# Side-chain changes in a minibinder for non-heme chloroperoxidase

The surface this binder covered on non-heme chloroperoxidase was a helix bearing two phenylalanines, edged by acidic and polar side chains, together with some neighbouring loops. The 63-residue minibinder lay against it mainly through helix 2, with helix 1 alongside. All the structures below, and every gain, loss or tie in binding, were computed rather than measured.

Target sequence: MQPSISNSTLINGIHIYYEIYGSGFPLIMLHGGGSTIQSSFERIIPILANNHQIIAIESQAHGRTTDRNSPSSFSQDAEDVAQLMEHLKINKADILGFSNGATTALQLAINHPEIVNKLILGSPLAKRSGVADGFWEFMKNASLKNMPPQLKEAFLKVNPSEEGLLKMHDKDAARMLAFKDISDQELSSILAPSLIILAEQDVILQAHGMELNKLIPNSELAIVPGVHGEYFGEITTIGPDFKVENLQVPLIEKFLQ

Starting binder: SAEEEEDEFQYKRLREIVEEMREEGESDETIVKILKTAAIFNVFKKKMVDIVVEEVEEESKRR

A model of the two together, with the target as the first chain:
């Protein structure tokens, strides 16, 4: 499916790339680490666009979005989203985030509660304790060489720059290694109705999903079959066993009404 | 076959990772946890990770 609009615009000192699909109430979609719009959402966007105006965004140093020489942070990514919404004259939107994009969505709802209608959080991380054993050691040993080839290929397809690919990787890894917990007070300040989705075999612990469900007052938790990102059709989860029924569209649409 | 070649490539890469982490002083217990995380993220096929994890665990008993 082709977007009706694809554009870049200067936001907070970088050129943010975004794509618009469909029509209706705005749904902002925020990709995961090491990702582009397509690598996270290519399979689910055509279905969601039937009922929503999709605004899919590439974050700092990802895909077609340029970089500023400051480190990446979830708070800065959230400020970039808020400013893009203002540029597009979107006063309020539903926000869907996958993985790193889900942490950005949390920051957006904390820092700019007035522009967030509902949250959909795919495998969100809010605290260092929220991940499976070995995750931080895995991140400490992260290298571009070990990045899934589908993610590398997706970046190079839209930005044929090995230097850019390395920069994206290194910024994401550094941001994760420097991860600071979002406080209980900050999480409890999120008033937007929130849907938390985890896979049964996820890097985000089910106990962390339950913790977020307890702290975010108007939240729902869904633990669904499959692996990290499969519920959105993330590119690394697409294999011979993939079924369109693995996409959690009915759950999402019911929540969004 | 192409599948057998990919499996052999992943096995060799996983063995390199194990030896690199041992050289850096990581415990075999921690190495196993890292490899299992890599399988969850689909960095490596679960079947290849399981083979290497079993090998590391056997080697750990002899060390």
């Amino acid at each position: 499916m082709q977007p009706s609009i694809s554009n870049s615009t200067l936001i907070n000192g970088i050129h943010i790339y975004y794509e618009i699909y469909g029509s209706g109430f705005p749904l902002i979609m925020l990709h995961g680490g090491g990702s582009t719009i397509q690598s996270s959402f290519e399979r689910i966007i055509p279905i969601l666009a039937n009922n929503h105006q999709i605004i899919a965004i590439e974050s700092q140093a990802h895909g077609r979005t340029t970089d500023r020489n400051s480190p990446s942070s979830f708070s800065q990514d959230a400020e970039d989203v808020a400013q893009l919404m203002e540029h597009l004259k979107i006063n309020k939107a539903d926000i869907l985030g996958f993985s790193n994009g889900a942490t950005t969505a949390l920051q957006l709802a904390i820092n700019h509660p007035e522009i967030v209608n509902k949250l959909i959080l795919g495998s969100p991380l809010a605290k260092r304790s929220g991940v499976a054993d070995g995750f931080w050691e895995f991140m400490k040993n992260a290298s571009l060489k070990n990045m899934p080839p589908q993610l590398k290929e997706a970046f190079l397809k839209v930005n044929p720059s090995e230097e850019g690919l390395l920069k994206m990787h290194d910024k994401d890894a550094a941001r994760m290694l420097a991860f600071k917990d979002i406080s209980d007070q900050e999480l409890s300040s999120i008033l937007a109705p929130s849907l938390i989705i985890l896979a049964e075999q996820d890097v985000i612990l089910q106990a962390h999903g339950m913790e977020l469900n307890k702290l975010i007052p108007n939240s729902e938790l869904a633990i669904v079959p499959g692996v990290h990102g499969e519920y959105f059709g993330e590119i690394t989860t697409i294999g011979p066993d993939f079924k369109v029924e693995n996409l959690q569209v009915p759950l999402i649409e019911k929540f969004l009404q | 076959s192409a599948e057998e070649e990919e499996d052999e490539f992943q096995y060799k890469r996983l063995r390199e990772i194990v030896e690199e982490m041992r050289e850096e002083g990581e415990s075999d217990e921690t190495i196993v946890k890292i490899l299992k995380t890599a399988a969850i993220f689909n960095v490596f096929k679960k079947k290849m990770v399981d083979i290497v994890v079993e090998e590391v665990e056997e080697e750990s008993k002899r060390r």

Each mutant carried one change to the template, meaning the best design up to that point. Position numbers in the changes always refer to the binder.

## Helix 2 along the aromatic patch

The first change was I to L at position 40, where isoleucine had rested against the target's D202 and V203. Modelled in complex with the target, this mutant was seemingly a far stronger binder, and it became the template. Leucine touched only V203, but the binder's T37 gained a hydrogen bond to the backbone of target F135. Leucine branches farther from the backbone and suits a helix better, which may have let helix 2 settle more favorably.

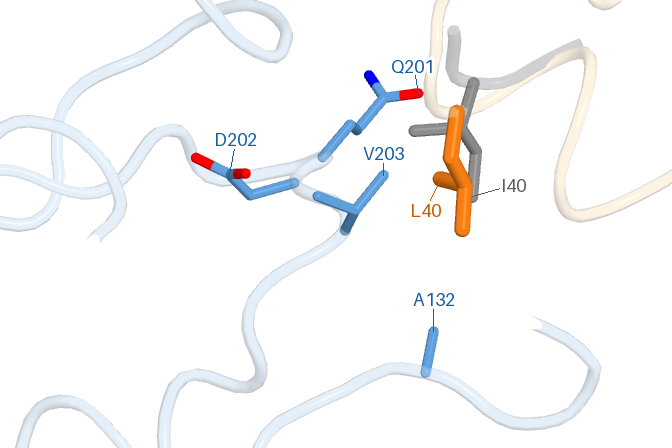
I to L at position 40 beside target A132, Q201, D202 and V203, with the old side chain gray, the new one orange and target residues blue. Here and below, any dashes link polar atoms that lie close in one sampled model; the text counts only contacts that most of the models share.

Next came I to N at position 34, whose isoleucine lay against the target's E137, F138 and N141. On this prediction, the change made binding far weaker, and it was dropped. Asparagine only grazed those three residues. A polar amide was probably a poor substitute for hydrocarbon next to the ring of F138.

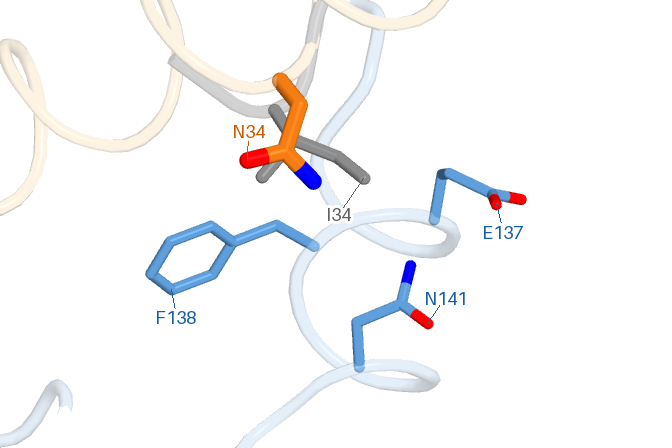
I to N at position 34, with target E137, F138 and N141.

K to S at position 33 replaced a lysine that leaned on the target's D133 and formed a salt bridge with it. The mutant was predicted to bind far worse, so lysine stayed. Serine just brushed target G134, while binder T30 lost its contact with target E137 and binder T37 lost its new hydrogen bond. Removing the charge pair apparently loosened the neighbouring turns too.

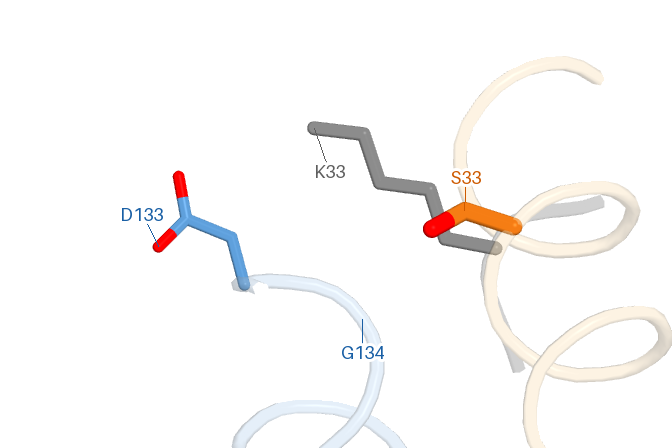
K to S at position 33, with target D133 and G134.

I to E at position 34 put an acid in place of the isoleucine covering target E137, F138 and N141. The computed estimate was that this greatly weakened binding, and the template was kept. The complex could not be modelled reliably, so there were no new contacts to interpret. My guess is that the charge was unwelcome beside both the acidic E137 and the nonpolar F138.

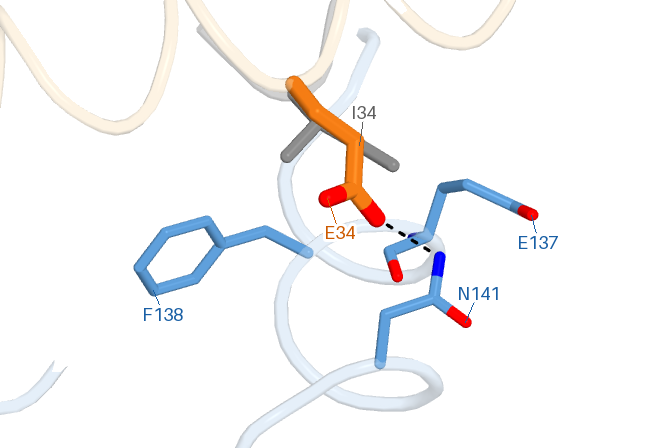
I to E at position 34, with target E137, F138 and N141.

F to M at position 41 exchanged a ring that touched the target's F135, F138, M139, V203 and H228. The mutant was classed as enhancing predicted affinity and became the template. Methionine kept only F135 and V203, but binder T37 now reached target G134, and binder L40 reached target D202. A flexible chain may have let its neighbours sit closer than the rigid ring had, so touching more residues need not mean fitting better.

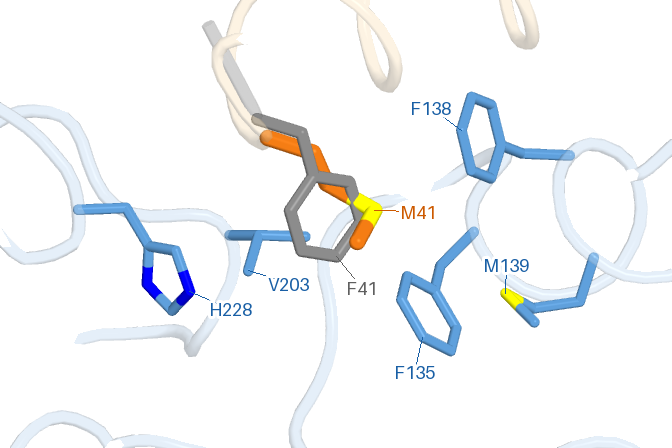
F to M at position 41, with target F135, F138, M139, V203 and H228.

## The flanks of the patch

With L40 and M41 in the template, K to Q at position 33 swapped the salt-bridge partner of target D133 for a neutral amide. The modelled association seemed to deteriorate, and the change was not kept. Glutamine made only glancing contact with target D133 and G134, suggesting that a fairly long polar side chain could not stand in for the positive charge.

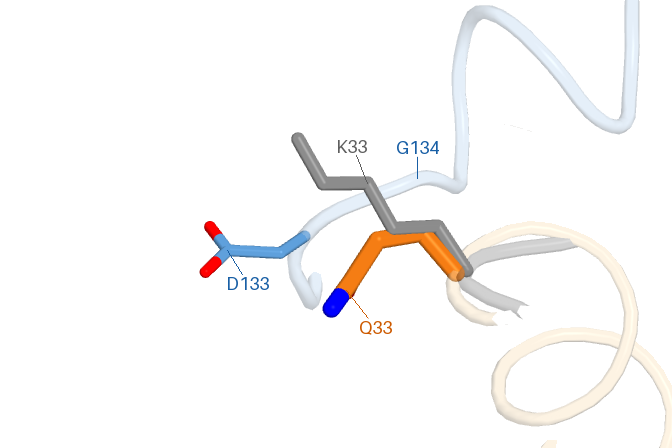
K to Q at position 33, with target D133 and G134.

L to T at position 40 shortened a side chain that by now spanned the target's Q201, D202 and V203. In the modelled complex this was seemingly a weaker binder, so leucine remained. Threonine held only V203. Binder K33 lost its packing and salt bridge with target D133, binder T37 lost a hydrogen bond to that residue's backbone, and binder E26 came near the like-charged target E137. The smaller, beta-branched residue probably altered how the whole helix sat.

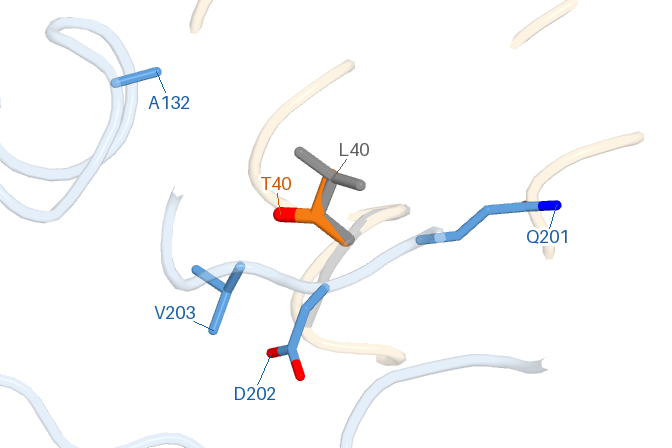
L to T at position 40, with target A132, Q201, D202 and V203.

On helix 1, E to I at position 20 replaced a glutamate that only skimmed the target's K145. By this prediction binding became weaker, and the change was discarded. Isoleucine found no lasting contact with the target. The contacts explain little here, though the glutamate may have offered a longer-range attraction to the lysine.

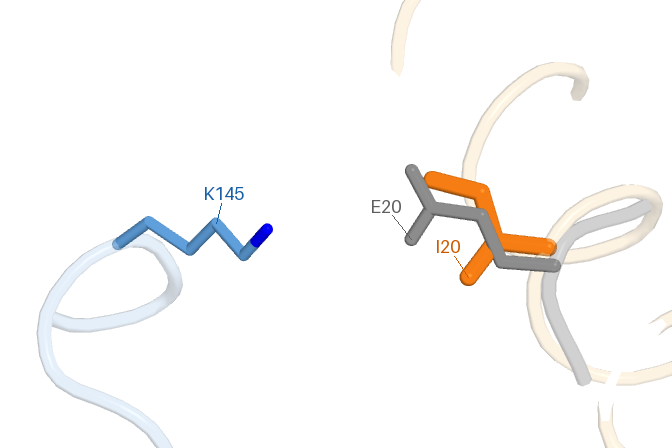
E to I at position 20, with target K145.

L to S at position 40 removed most of the side chain lying on target Q201, D202 and V203. The mutant was expected to bind worse, and leucine was retained. Serine touched V203 alone. Binder K33 no longer packed against target D133, binder T37 lost its hydrogen bond there, and binder E26 again approached target E137. Since serine is unbranched, the resemblance to threonine suggests that nonpolar bulk mattered at this position.

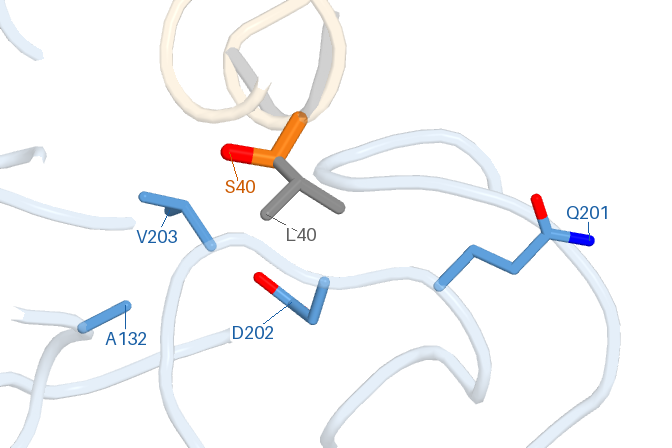
L to S at position 40, with target A132, Q201, D202 and V203.

K to S at position 33 was then tried on the template containing M41, again removing the lysine paired with target D133. The calculation suggested weakened binding, so the template stood. This time serine formed hydrogen bonds to the backbone of target D133 and G134, while binder E26 moved close to target E137. Those bonds apparently did not make up for the missing salt bridge and the possible repulsion.

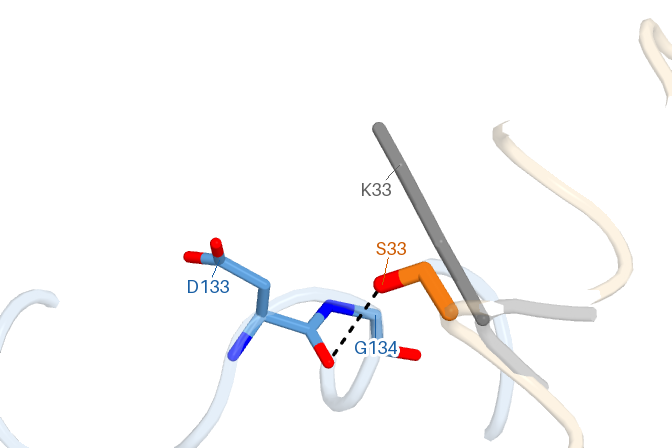
K to S at position 33, shown with target D133 and G134.

## The middle of helix 2 and the face of helix 1

T to K at position 37 replaced a threonine that nestled against target G134, F135 and F138 and hydrogen-bonded to the backbone of D133 and F135. The mutant was rated as sharply lowering predicted affinity and was set aside. No trustworthy arrangement of the complex emerged. A long, charged side chain probably had no room where the small hydroxyl-bearing one had fitted.

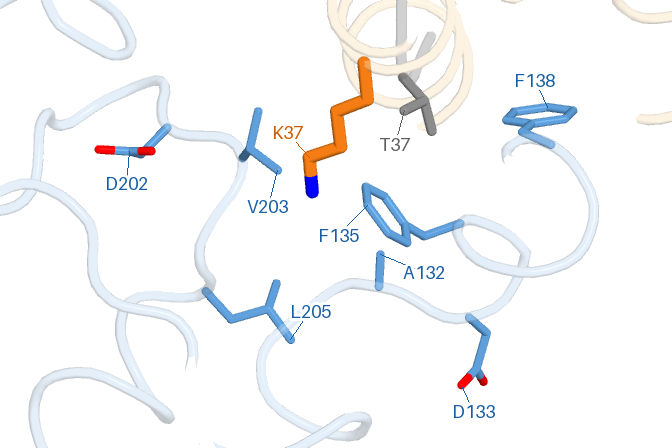
T to K at position 37, with target A132, D133, F135, F138, D202, V203 and L205.

R to Q at position 13 changed an arginine that hydrogen-bonded to target N146 and lay against target K145, despite their shared positive charge. The modelled association seemed to hold about level, and the template kept arginine. Glutamine had no steady partner on the target. Relief from repulsion may have roughly balanced the lost contacts, or the position may simply have contributed little.

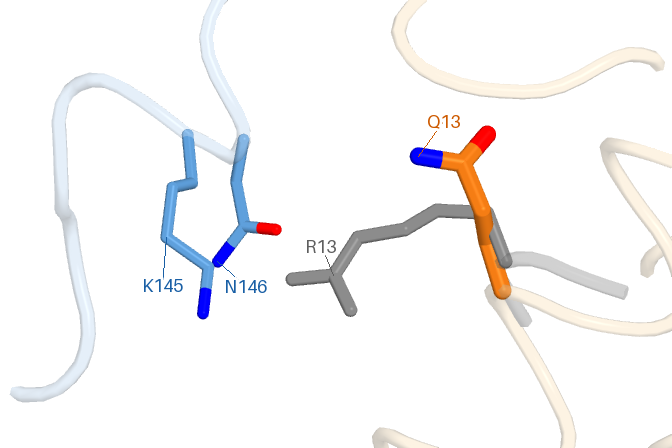
R to Q at position 13, with target K145 and N146.

M to I at position 41 put a beta-branched residue where methionine met target F135 and V203. Modelled with the target, this mutant appeared to be a weaker binder, so methionine stayed. Isoleucine kept V203 but traded F135 for F138. Taken with the earlier phenylalanine, this suggests that the site favored a slender, flexible side chain over other hydrophobic shapes.

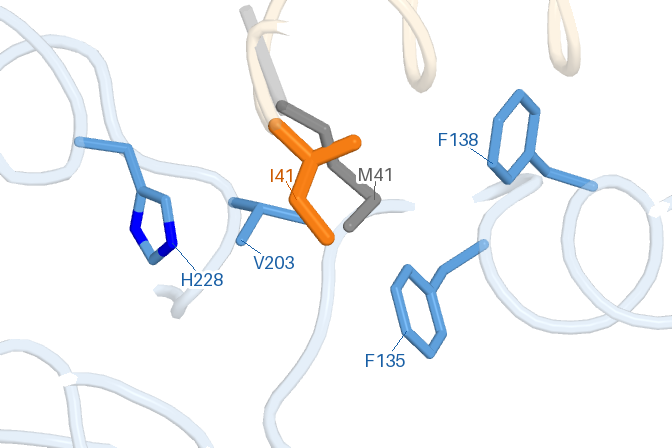
M to I at position 41, with target F135, F138, V203 and H228.

K to M at position 33 kept much of the length of the lysine bridging to target D133, without its charge. On this prediction binding was weaker, and the change was left out. Methionine scarcely reached target D133 and G134. With serine, glutamine and methionine all falling short, the charge pair was the likeliest source of lysine's advantage.

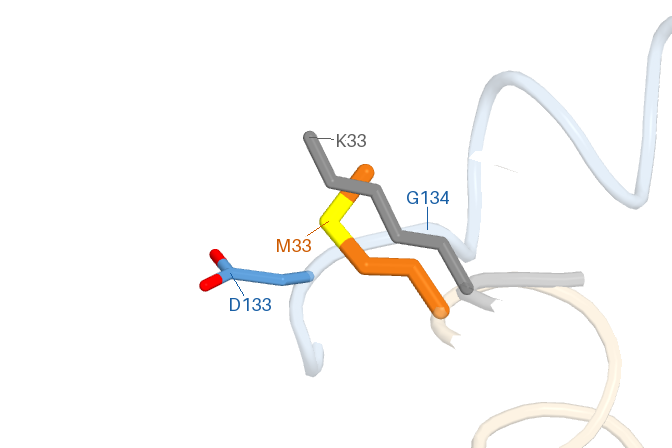
K to M at position 33, with target D133 and G134.

M to T at position 21 shortened a helix 1 residue that rested on the target's N141. The mutant was predicted to bind about equally well, and the template was unchanged. Threonine made no persistent contact with the target, so the methionine's touch on N141 was probably worth little.

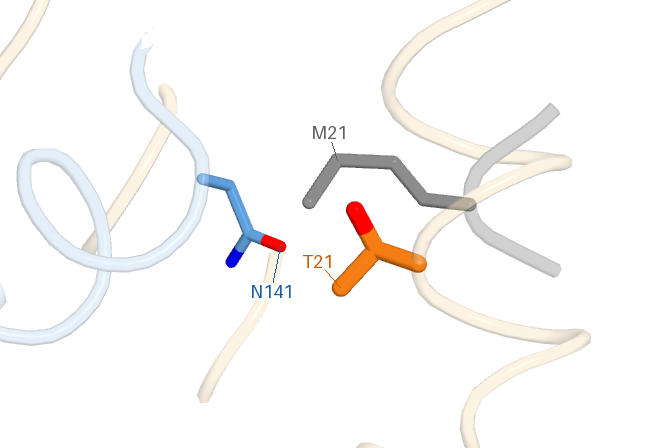
M to T at position 21, with target N141.

L to I at position 40 restored the starting residue in place of the leucine contacting target Q201, D202 and V203. The computed result was much weaker binding, and leucine was kept. Isoleucine reached only V203, and binder N42 gained a contact with target T236 but lost its hydrogen bond to the backbone of target H228. The two side chains are the same size, so the difference probably lay in shape or helix preference, as the first mutant had suggested.

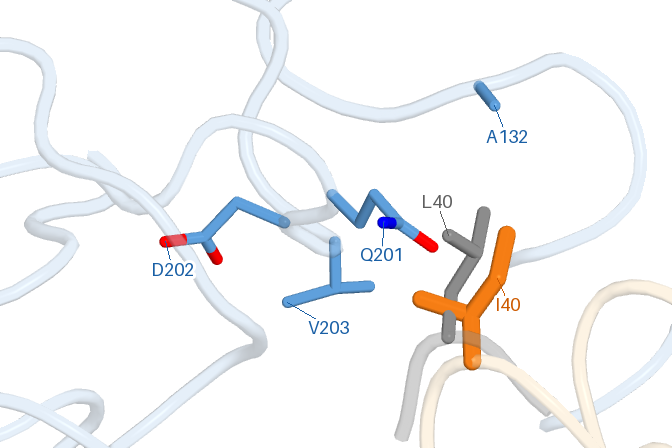
L to I at position 40, with target A132, Q201, D202 and V203.

I to W at position 17 placed a large ring where isoleucine had hardly reached the target's N146. The mutant was classed as affinity-enhancing in the prediction and became the template. Tryptophan lay against target F138, N141 and N146 and hydrogen-bonded to the backbone of N141. Binder E26 also gained a hydrogen bond to target N141, and binder F44 a contact with target N146. The indole probably bridged a gap between helix 1 and the target, offering both a broad nonpolar face and a hydrogen-bond donor.

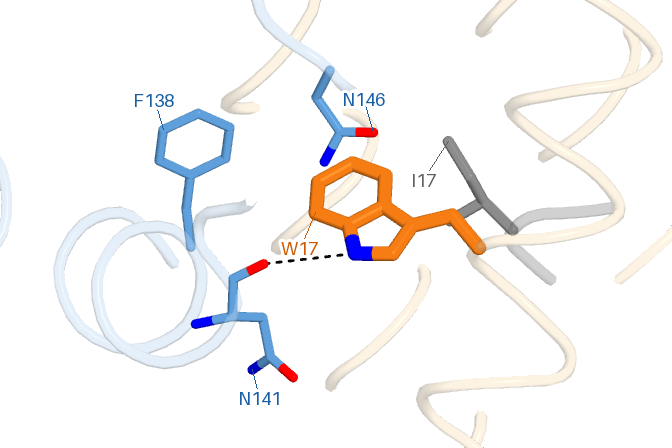
I to W at position 17, with target F138, N141 and N146.

## The interface as a whole

The best design overall combined I to W at position 17, I to L at position 40 and F to M at position 41. It was predicted to bind far better than the start, and its interface was modelled with confidence.

Final binder: SAEEEEDEFQYKRLREWVEEMREEGESDETIVKILKTAALMNVFKKKMVDIVVEEVEEESKRR

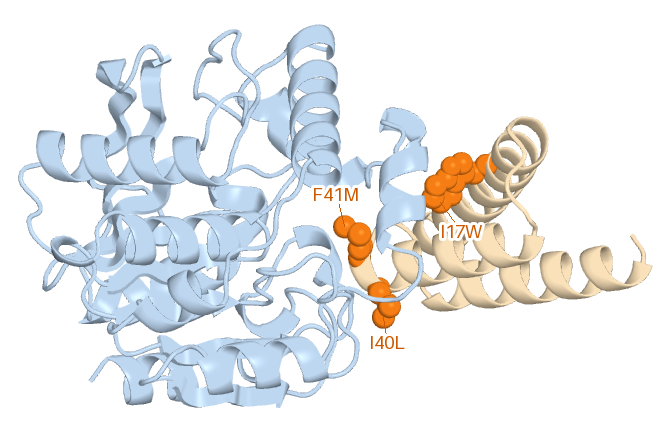
The final complex, with the target pale blue, the binder pale orange and the side chains that differ from the start as orange spheres.

The predictions favored an interface carried by the binder's helix 2. That meant lysine at position 33 to pair with target D133, nonpolar isoleucine at 34 against target F138, and compact threonine at 37 to bond with the target backbone. Shape mattered near target V203, where leucine at 40 and flexible methionine at 41 did best among the residues tried. On helix 1, they favored tryptophan at 17 to reach target F138 and N141, and glutamate over isoleucine at 20, while positions 13 and 21 each tolerated the one change tested.

On the same predictions, the things to avoid were a neutral residue at 33, a polar or acidic one at 34, a long charged one at 37, small or beta-branched residues at 40, and phenylalanine or isoleucine at 41.